Tuning an antibody Fv against a bacterial dehydratase

The target is a putative pterin-4-alpha-carbinolamine dehydratase from Corynebacterium tapiri. The site is a surface of strands and adjoining loops, where acidic side chains lie among valines and threonines.

Target sequence: MPPRLRGMTAEDLGAFEEVDGLLVADFETTDFNQGVKFVVAIGEAADKADHHPDVLLAYNSVTVTLKSHDVDAITSRDHRMARTITELHSAL

Starting Fv: VH: QVQLQQSGDDLVKPGASVKLSCKASGYSFTNLLIDWIKQRPGQGLEWIGRIGTGLGTTYYNEIFKGKATLTVDISSSTAYIQLSSLSSEDSAVYFCARLIRVFRAVPYWGQGTSVTVSS VL: DIQMTQSPASLSASVGETVTITCRTSGDISGYLAWYQQKQGKSPQLLVYNANNLRDGVPSRFSGSGSVTQYTLKISSLQPEDFGNYYCQHGYNGPYTFGGGTKVEIK

Backbone model:
């Protein structure tokens, strides 16, 4: 397993993928309430990091989109948040 | 960067079943949404269904229930569609494609597999 | 199911002309419409999503517009490589459906 570095590999993005200049992840959830709990956890992590994703809560999914809007690009903040959110999902 | 490599073309007899594969590479296979789309010769595109690779949850176009069965094998990073009770209407190219939910569209496509049902 | 009516079924145009393709829907799809180009023997390629968002790498001569039940794809200054079939697709709810297609031929 390669070491984690700045400008990490696709494995370091967790569930996220870069598409058209965004990091995106489509998380499956078992029911709406699991999605609500996940979104709450994302909100807490985002406020702590002062880096906020766009989040869509739906019946059996939570969709998360990351981009650093101040530089209109994906940055290391986005990568760290992507990994954090992936870990939050796995802990549900 | 995501590549979807589909299995080779098939010639099959009426009444048989066929199972087509779609191997994902370049990214983790977890948390993907894989759509299957049918295109009969000289005709347009028909959405068959979707499978999520995380929980294996499936969503079918109602007209394909009973015809198509979607599955995934996480260990091989492969999605499958099984088509049963084949008839001439099933002769088509079958595409797998990666759905991106915020796009509500499929930006990444496999190359397609042609299934021909011979009399 | 949302029904998609795409027009025209085919058109011929000269290089440098502007063409438009229309997609009408049987119900309000809230702008969740995509456009694809498909060249013969190839997989479709996404051009536009959410009515007016141009996919990265798609030339700026392509543009999408519309709302509610009527959507258009505009190709300005048509080029030889734009020959092919075009499909609309709604992503409002399941099942997704595609328009019948438009064949664009270069004179």
């Amino acid at each position: 397993m390669p070491p984690r570095l700045r400008g990490m590999t696709a494995e370091d993005l967790g569930a996220f993928e870069e598409v058209d200049g965004l990091l995106v992840a489509d998380f499956e959830t078992t029911d709406f309430n699991q999605g609500v709990k996940f979104v709450v956890a994302i909100g807490e992590a985002a406020d702590k990091a002062d880096h906020h994703p766009d989040v869509l809560l739906a019946y059996n999914s939570v969709t998360v989109t990351l981009k650093s809007h101040d530089v209109d690009a994906i940055t290391s903040r986005d990568h760290r948040m992507a990994r954090t959110i992936t870990e939050l999902h796995s802990a549900l | 960067q995501v590549q979807l490599q589909q299995s080779g073309d098939d010639l099959v007899k009426p009444g048989a079943s066929v199972k087509l594969s779609c191997k994902a590479s370049g990214y983790s296979f977890t948390n993907l949404l894989i759509d299957w789309i049918k295109q009969r010769p000289g005709q347009g595109l028909e959405w068959i269904g979707r499978i999520g690779t995380g929980l294996g949850t499936t969503y079918y176009n109602e007209i394909f229930k009973g015809k198509a069965t979607l599955t995934v094998d996480i260990s091989s990073s492969t999605a499958y569609i099984q088509l049963s009770s084949l008839s001439s209407e099933d002769s088509a190219v079958y595409f797998c494609a990666r759905l991106i939910r915020v796009f509500r569209a499929v930006p990444y496509w496999g190359q397609g597999t042609s299934v021909t049902v011979s009399s | 199911d949302i029904q998609m009516t795409q027009s025209p079924a085919s058109l011929s145009a000269s290089v440098g002309e502007t063409v438009t393709i229309t997609c009408r829907t049987s119900g309000d799809i809230s702008g969740y419409l995509a456009w694809y180009q498909q060249k013969q023997g190839k997989s479709p390629q996404l051009l536009v999503y959410n009515a007016n968002n141009l996919r990265d790498g798609v030339p700026s001569r392509f543009s999408g517009s519309g709302s509610v039940t009527q959507y258009t794809l505009k190709i300005s200054s048509l080029q030889p490589e734009d020959f092919g079939n075009y499909y609309c697709q709604h992503g409002y709810n399941g099942p997704y459906t595609f328009g019948g297609g438009t064949k664009v031929e270069i004179k």

Nothing here was tested at the bench: all structures and outcomes are computed. Binder residues carry H: or L: for the heavy or light chain, and target residues have no prefix. Numbering runs sequentially along each chain.

At the start, CDR-H1 touches target A15, E17 and D26, while CDR-H2 lies along E28 to T30. CDR-H3 reaches from E17 across to T63, and CDR-L2 meets D20. Each variant is built on the baseline, the best design so far, and compared with it.

Q: H:G52 in CDR-H2 grazes E28, while H:R101 in CDR-H3 makes a backbone hydrogen bond to D26 and rests on T63. What does H:G52→A/H:R101→A do?

A: It ranks far worse, and the calculation finds no reliable placement on the target. With both swaps made together, this variant cannot show how much each costs.

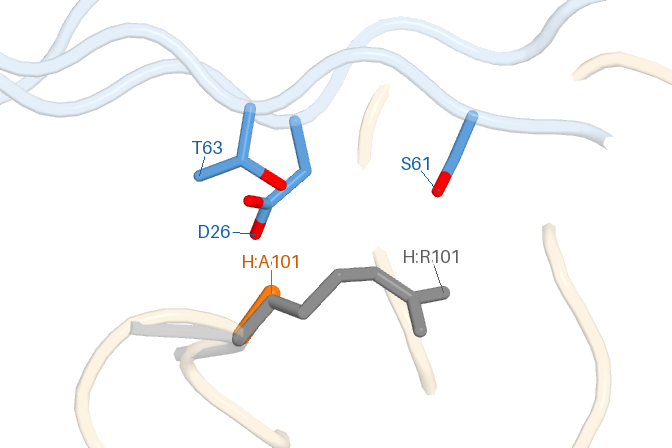
H:R101→A near target D26, S61 and T63, with the old side chain gray, the new one orange and target residues blue. The close-ups each come from a single predicted structure, whose polar contacts are dashed; the text goes by what most predictions agree on, which may be fewer bonds.

Q: H:L55 in CDR-H2 lies against E28, T29 and T30, with a backbone hydrogen bond to E28. How does H:L55→N fare?

A: The swap is predicted to weaken binding. Asparagine keeps the E28 contacts but loses both threonines, and a new salt bridge from H:R101 to D26 does not make up for it. Leucine's nonpolar surface probably suits the threonine patch better than an amide does.

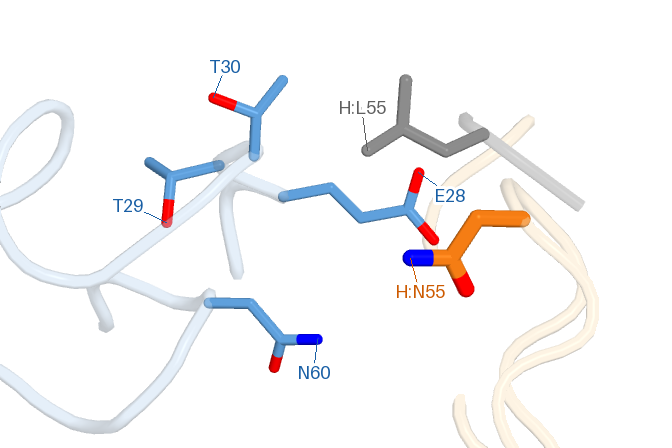
H:L55→N beside target E28, T29, T30 and N60.

Q: H:V102 in CDR-H3 sits on V24 and T63, and framework residue L:Y49 brushes D20. What follows from H:V102→I/L:Y49→V?

A: The pair ranks better and becomes the baseline. H:I102 packs against V24, L:V49 makes no lasting contact, and H:R101 shifts its packing from T63 to D26. The larger isoleucine may settle the loop more snugly, but either swap could be responsible.

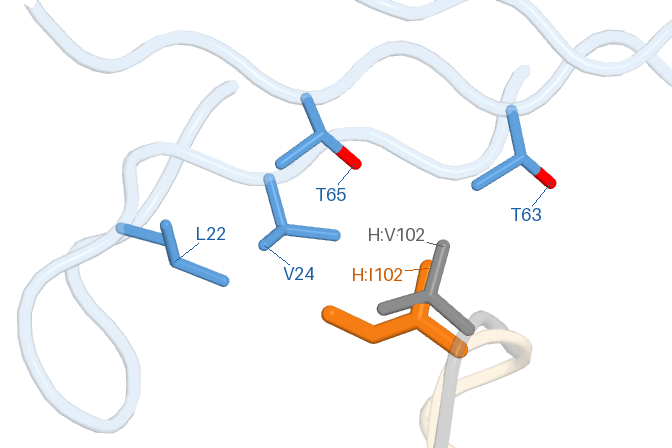
H:V102→I among target L22, V24, T63 and T65.

Q: H:N31 in CDR-H1 touches A15, H:G52 grazes E28, H:R101 contacts D26 and S61, and L:R55 in CDR-L2 forms a salt bridge with D20. What about H:N31→A/H:G52→N/H:R101→N/L:R55→N?

A: The calculation strongly disfavors it and yields no dependable complex. Taking two arginines away from an acidic site is a plausible cause, though the glycine swap could matter as much.

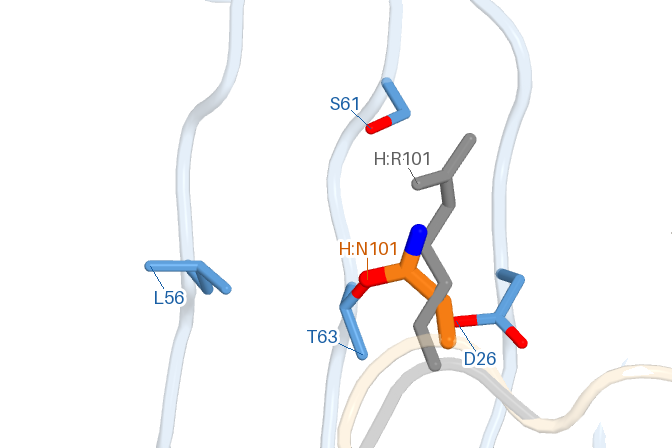
H:R101→N, overlaid on the earlier pose, with target D26, L56, S61 and T63.

Q: H:I102 rests on V24, and L:D56 in CDR-L2 lies against D20 despite their shared negative charge. What comes of H:I102→V/L:D56→Y?

A: The rank is about the same, so the baseline stays. H:V102 only skims V24, T63 and T65, while L:Y56 packs against D20 and G21 and makes a backbone hydrogen bond to D20. Relief of charge repulsion may offset looser packing, or both effects may be small.

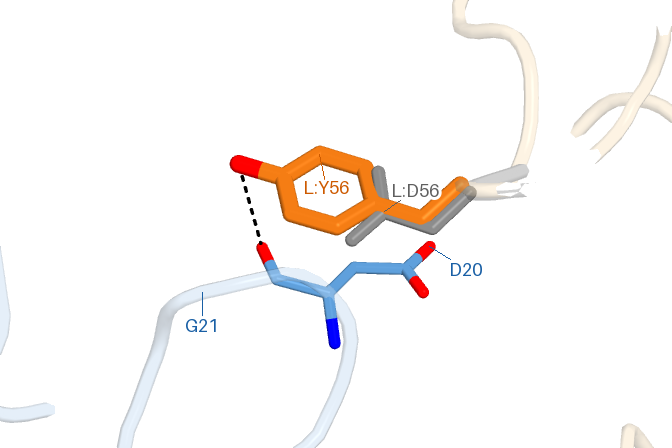
L:D56→Y next to target D20 and G21.

Q: H:G52 has only a glancing contact with acidic E28. How does a positive side chain, H:G52→R, do there?

A: It underperforms in silico. Arginine forms salt bridges with D26 and E28 and bonds to the D26 backbone, and H:N31 and H:R101 also gain polar contacts with D26. However, H:G54 and H:L55 lose their backbone hydrogen bonds to E28, and H:L33 leaves D26. The charge pairs seem to come at the cost of the loop's close fit.

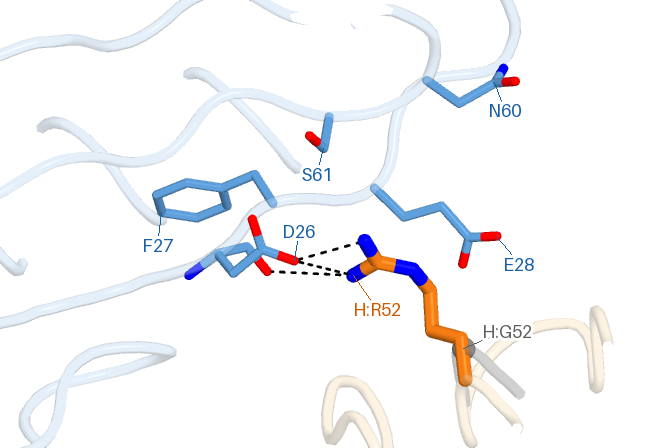
H:G52→R with target D26, F27, E28, N60 and S61.

Q: Further along CDR-H2, H:T57 hydrogen-bonds to E28. What does H:T57→R bring?

A: The modelled interaction gets stronger, and the swap is carried forward. Arginine trades the E28 bond for one to the backbone of T29. Its long reach probably allows this without disturbing the loop, and its charge may suit the acidic surroundings even without a salt bridge.

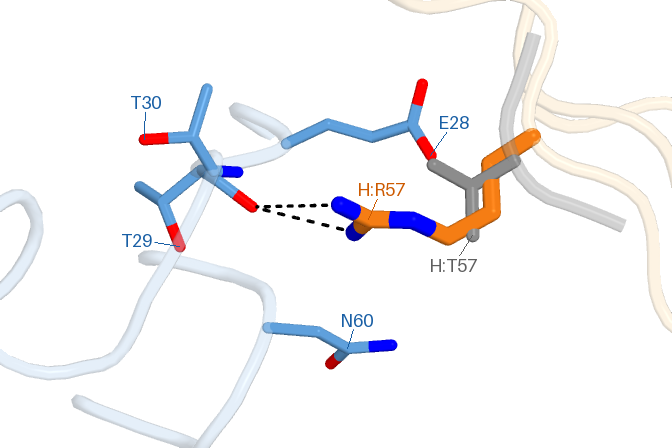
H:T57→R near target E28, T29, T30 and N60.

Q: H:V106 in CDR-H3 has no persistent contact with the target. Does H:V106→L change anything?

A: Predicted binding is essentially unchanged, and the swap is not kept. Leucine also stays clear of the target, so its extra carbon apparently has nothing there to pack against.

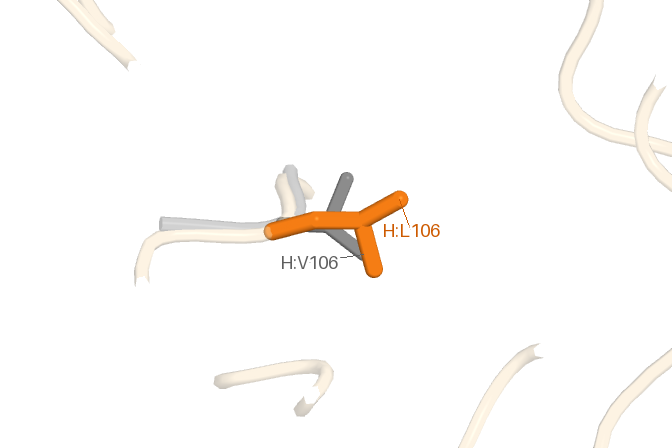
H:V106→L, with no target residue near enough to draw.

Q: H:G52 grazes E28, H:L55 covers E28 to T30, H:R57 bonds to T29, and L:S30 in CDR-L1 is out of contact. Where does H:G52→I/H:L55→F/H:R57→T/L:S30→D land?

A: It ranks far worse. H:I52 packs against E28, H:F55 keeps leucine's contacts, H:T57 returns to E28, and L:D30 stays off the target. Elsewhere, H:R101 gains a salt bridge with D26 and L:R55 loses its packing on D20. These contacts hardly explain so large a drop, though losing the glycine and undoing the favored arginine are both suspects.

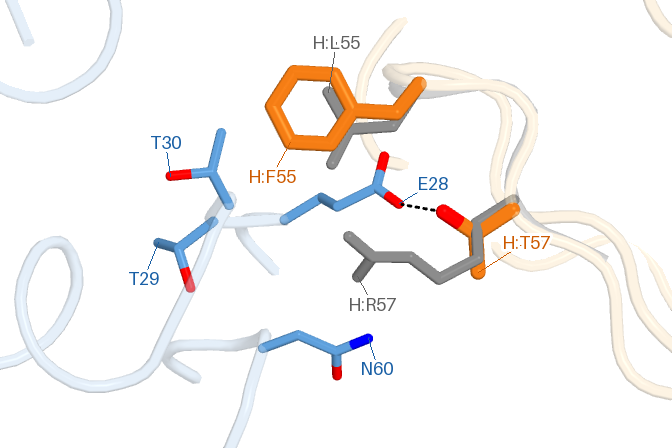
H:L55→F/H:R57→T beside target E28, T29, T30 and N60.

Q: H:Y27 in CDR-H1 leans on E17. In CDR-H3, H:R98 forms a salt bridge with E17, H:R101 contacts D26 and S61, and H:Y108 skims E17 to V19. What happens with H:Y27→W/H:R98→I/H:R101→E/H:Y108→L?

A: Binding is predicted to weaken greatly. The Fv sits differently, and none of the new residues holds a contact with the target. Removing two positive charges and adding a negative one likely makes CDR-H3 a poor match for E17 and D26.

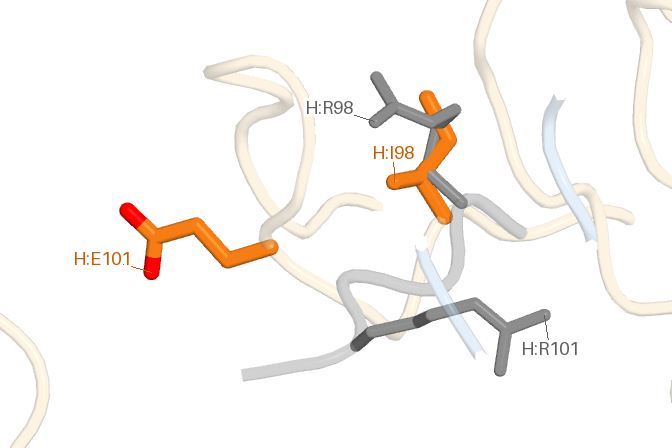
H:R98→I/H:R101→E, with the old binder overlaid on the new pose and no target residue near enough to draw.

Q: In CDR-H2, H:T53 brushes E28 and H:Y59 hydrogen-bonds to target N60. How does H:T53→S/H:Y59→R compare?

A: The calculation disfavors it. Serine brushes E28 as threonine did, but H:R59 finds no steady partner. The lost N60 bond is the likelier cause, although the swaps are not separated. Extra positive charge evidently does not guarantee a gain.

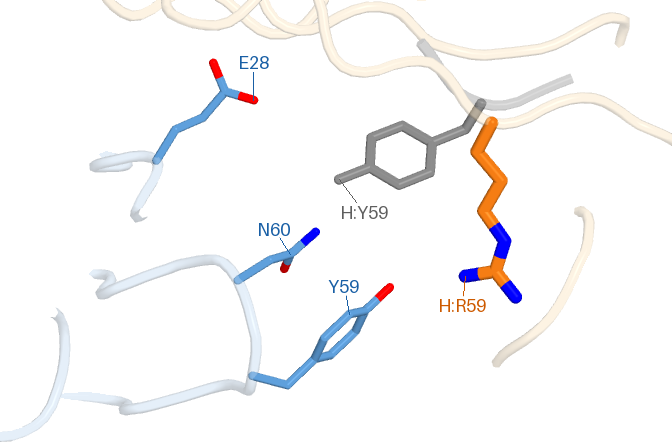
H:Y59→R with target E28, Y59 and N60.

Q: H:Y27 touches E17, H:L55 covers E28 to T30, H:R57 bonds to T29, and H:F103 in CDR-H3 lies on V19 and D20. What of H:Y27→N/H:L55→D/H:R57→K/H:F103→H?

A: This variant underperforms badly in silico, with no trustworthy bound arrangement. Large packing groups become more polar, and an aspartate is introduced at a position that faced E28. Lost packing and charge repulsion may both contribute.

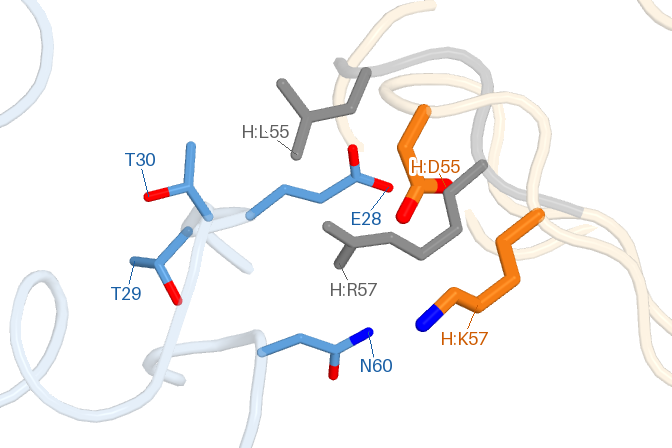
H:L55→D/H:R57→K near target E28, T29, T30 and N60.

Q: In CDR-H1, H:Y27 meets E17 and H:L33 meets D26, while H:L55 covers E28 to T30 and H:Y108 skims E17 to V19. What is the effect of H:Y27→H/H:L33→S/H:L55→D/H:Y108→A?

A: It ranks far worse, and no convincing complex emerges. Stripping aromatic and aliphatic surface from several loops probably removes too much packing. H:L55→D also appears in the previous variant, but neither one isolates it.

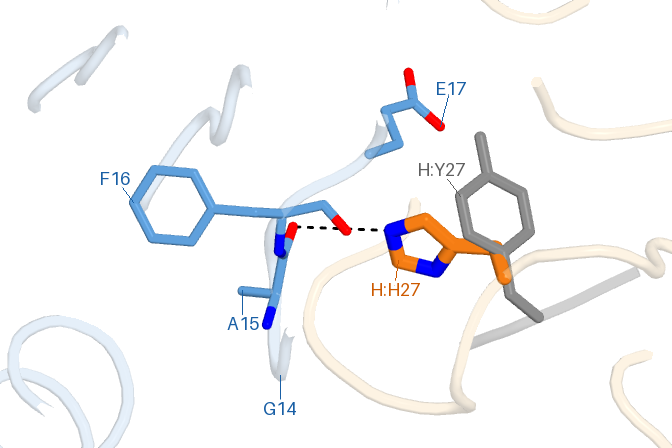
H:Y27→H alongside target G14, A15, F16 and E17.

Q: H:G26 in CDR-H1, H:A105 and H:V106 in CDR-H3, and L:P95 in CDR-L3 all lack steady target contacts. What does H:G26→V/H:A105→G/H:V106→L/L:P95→L do?

A: The set is predicted to strengthen binding, and all four swaps enter the baseline. None of the new residues engages the target, but H:I100 now packs against V19 and H:Y27 loses its packing on E17. An indirect change in loop shape is plausible. H:V106→L was neutral alone, which points to the other swaps or to the combination.

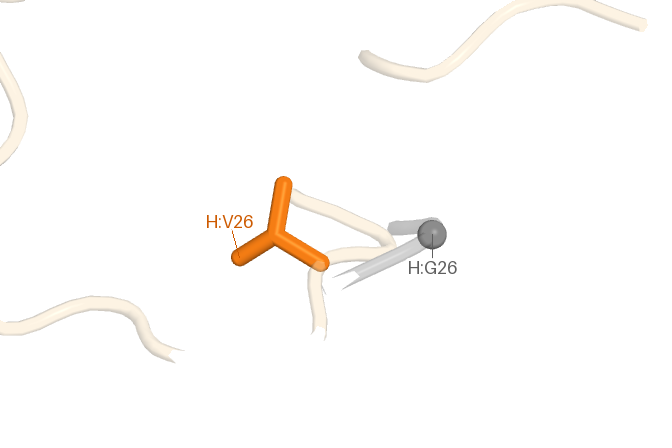
H:G26→V, with no target residue within drawing range.

Q: H:G52 still just grazes E28. What does adding a methyl group, H:G52→A, do by itself?

A: The calculation heavily disfavors it and cannot place the Fv reliably. This swap alone could therefore account for the first variant's result. The loop may need glycine's backbone freedom or the close approach it permits. Size is unlikely to be the whole story, since arginine cost less on an earlier baseline, perhaps because its salt bridges partly compensated.

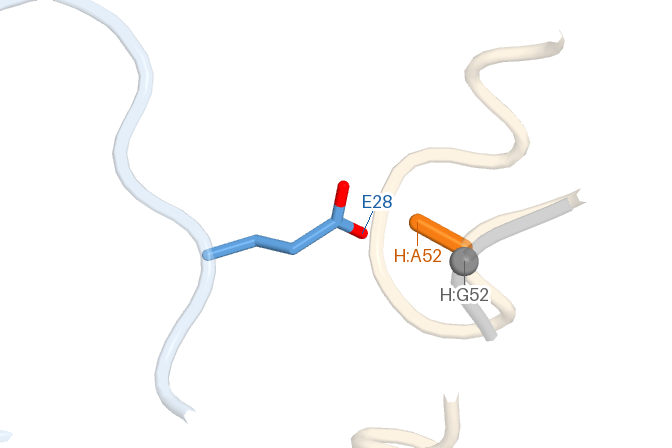
H:G52→A, overlaid on the earlier pose, with target E28.

Q: H:L99 in CDR-H3 lightly touches D26. How does H:L99→N fare?

A: It ranks about level with the baseline and is not adopted. Asparagine touches D26 just as lightly, which suggests that the interface depends little on this side chain.

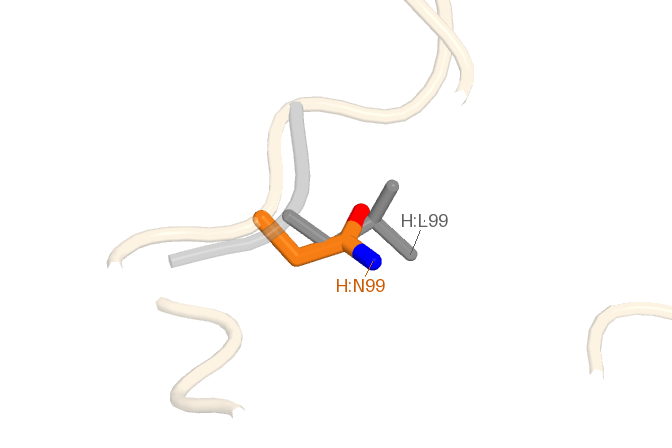
H:L99→N, with no target residue close enough to show.

Q: H:Y108, at the end of CDR-H3, skims E17, E18 and V19. What results from H:Y108→L alone?

A: The modelled interaction gets weaker, so tyrosine stays. Leucine loses those light contacts. They seem too slight to explain the result fully, and the ring may also help support CDR-H3.

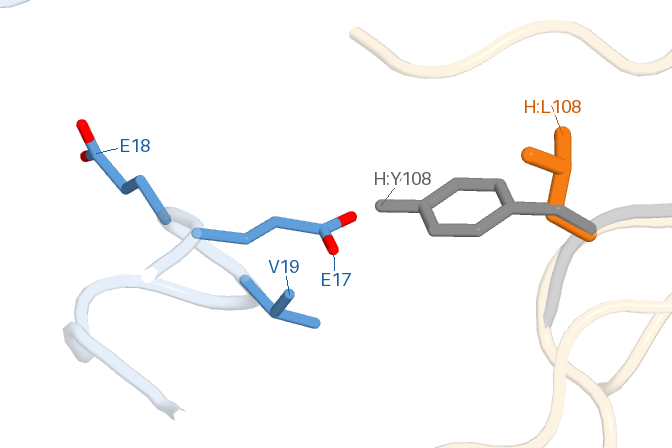
H:Y108→L near target E17, E18 and V19.

The best design overall carries H:G26→V/H:T57→R/H:V102→I/H:A105→G/H:V106→L/L:Y49→V/L:P95→L. It ranks far better than the start, and its interface is predicted with confidence.

Final Fv: VH: QVQLQQSGDDLVKPGASVKLSCKASVYSFTNLLIDWIKQRPGQGLEWIGRIGTGLGRTYYNEIFKGKATLTVDISSSTAYIQLSSLSSEDSAVYFCARLIRIFRGLPYWGQGTSVTVSS VL: DIQMTQSPASLSASVGETVTITCRTSGDISGYLAWYQQKQGKSPQLLVVNANNLRDGVPSRFSGSGSVTQYTLKISSLQPEDFGNYYCQHGYNGLYTFGGGTKVEIK

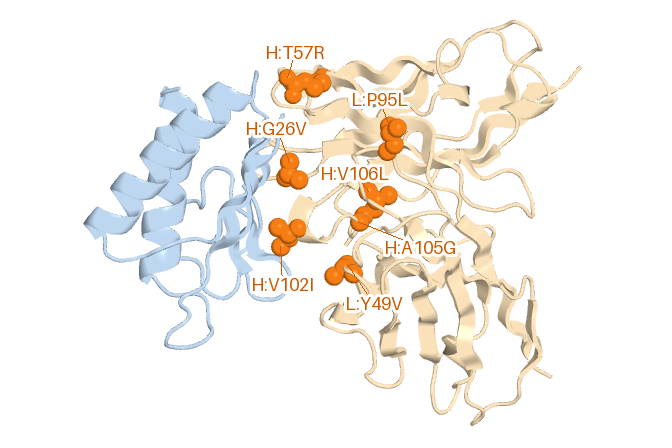
The whole final complex, with the target pale blue, the binder pale orange and side chains that differ from the start as orange spheres.

For this target, the predictions favor well-placed arginines combined with nonpolar packing. H:R98 pairs with E17, L:R55 pairs with D20, H:R101 lies on D26 and S61, and H:R57 reaches the T29 backbone. Of these, only H:R57 has its benefit shown by a single swap. The packing comes from leucines H:L33 on D26 and E28 and H:L55 on E28 to T30, isoleucines H:I100 on V19 and H:I102 on V24, and the ring of H:F103 on V19 and D20. H:N31 adds contact with A15, and H:Y59 supplies a hydrogen bond to N60.

The predictions also favor keeping the glycine H:G52 and the tyrosine H:Y108, though both touch the target only lightly, and they suggest that residues outside the interface are worth exploring. They argue against any of the side chains tried in place of H:G52, against a small polar replacement for H:L55, and against combinations that strip away the arginines or the large packing groups. New salt bridges appear to be a poor trade when they cost CDR-H2 its close fit along the target.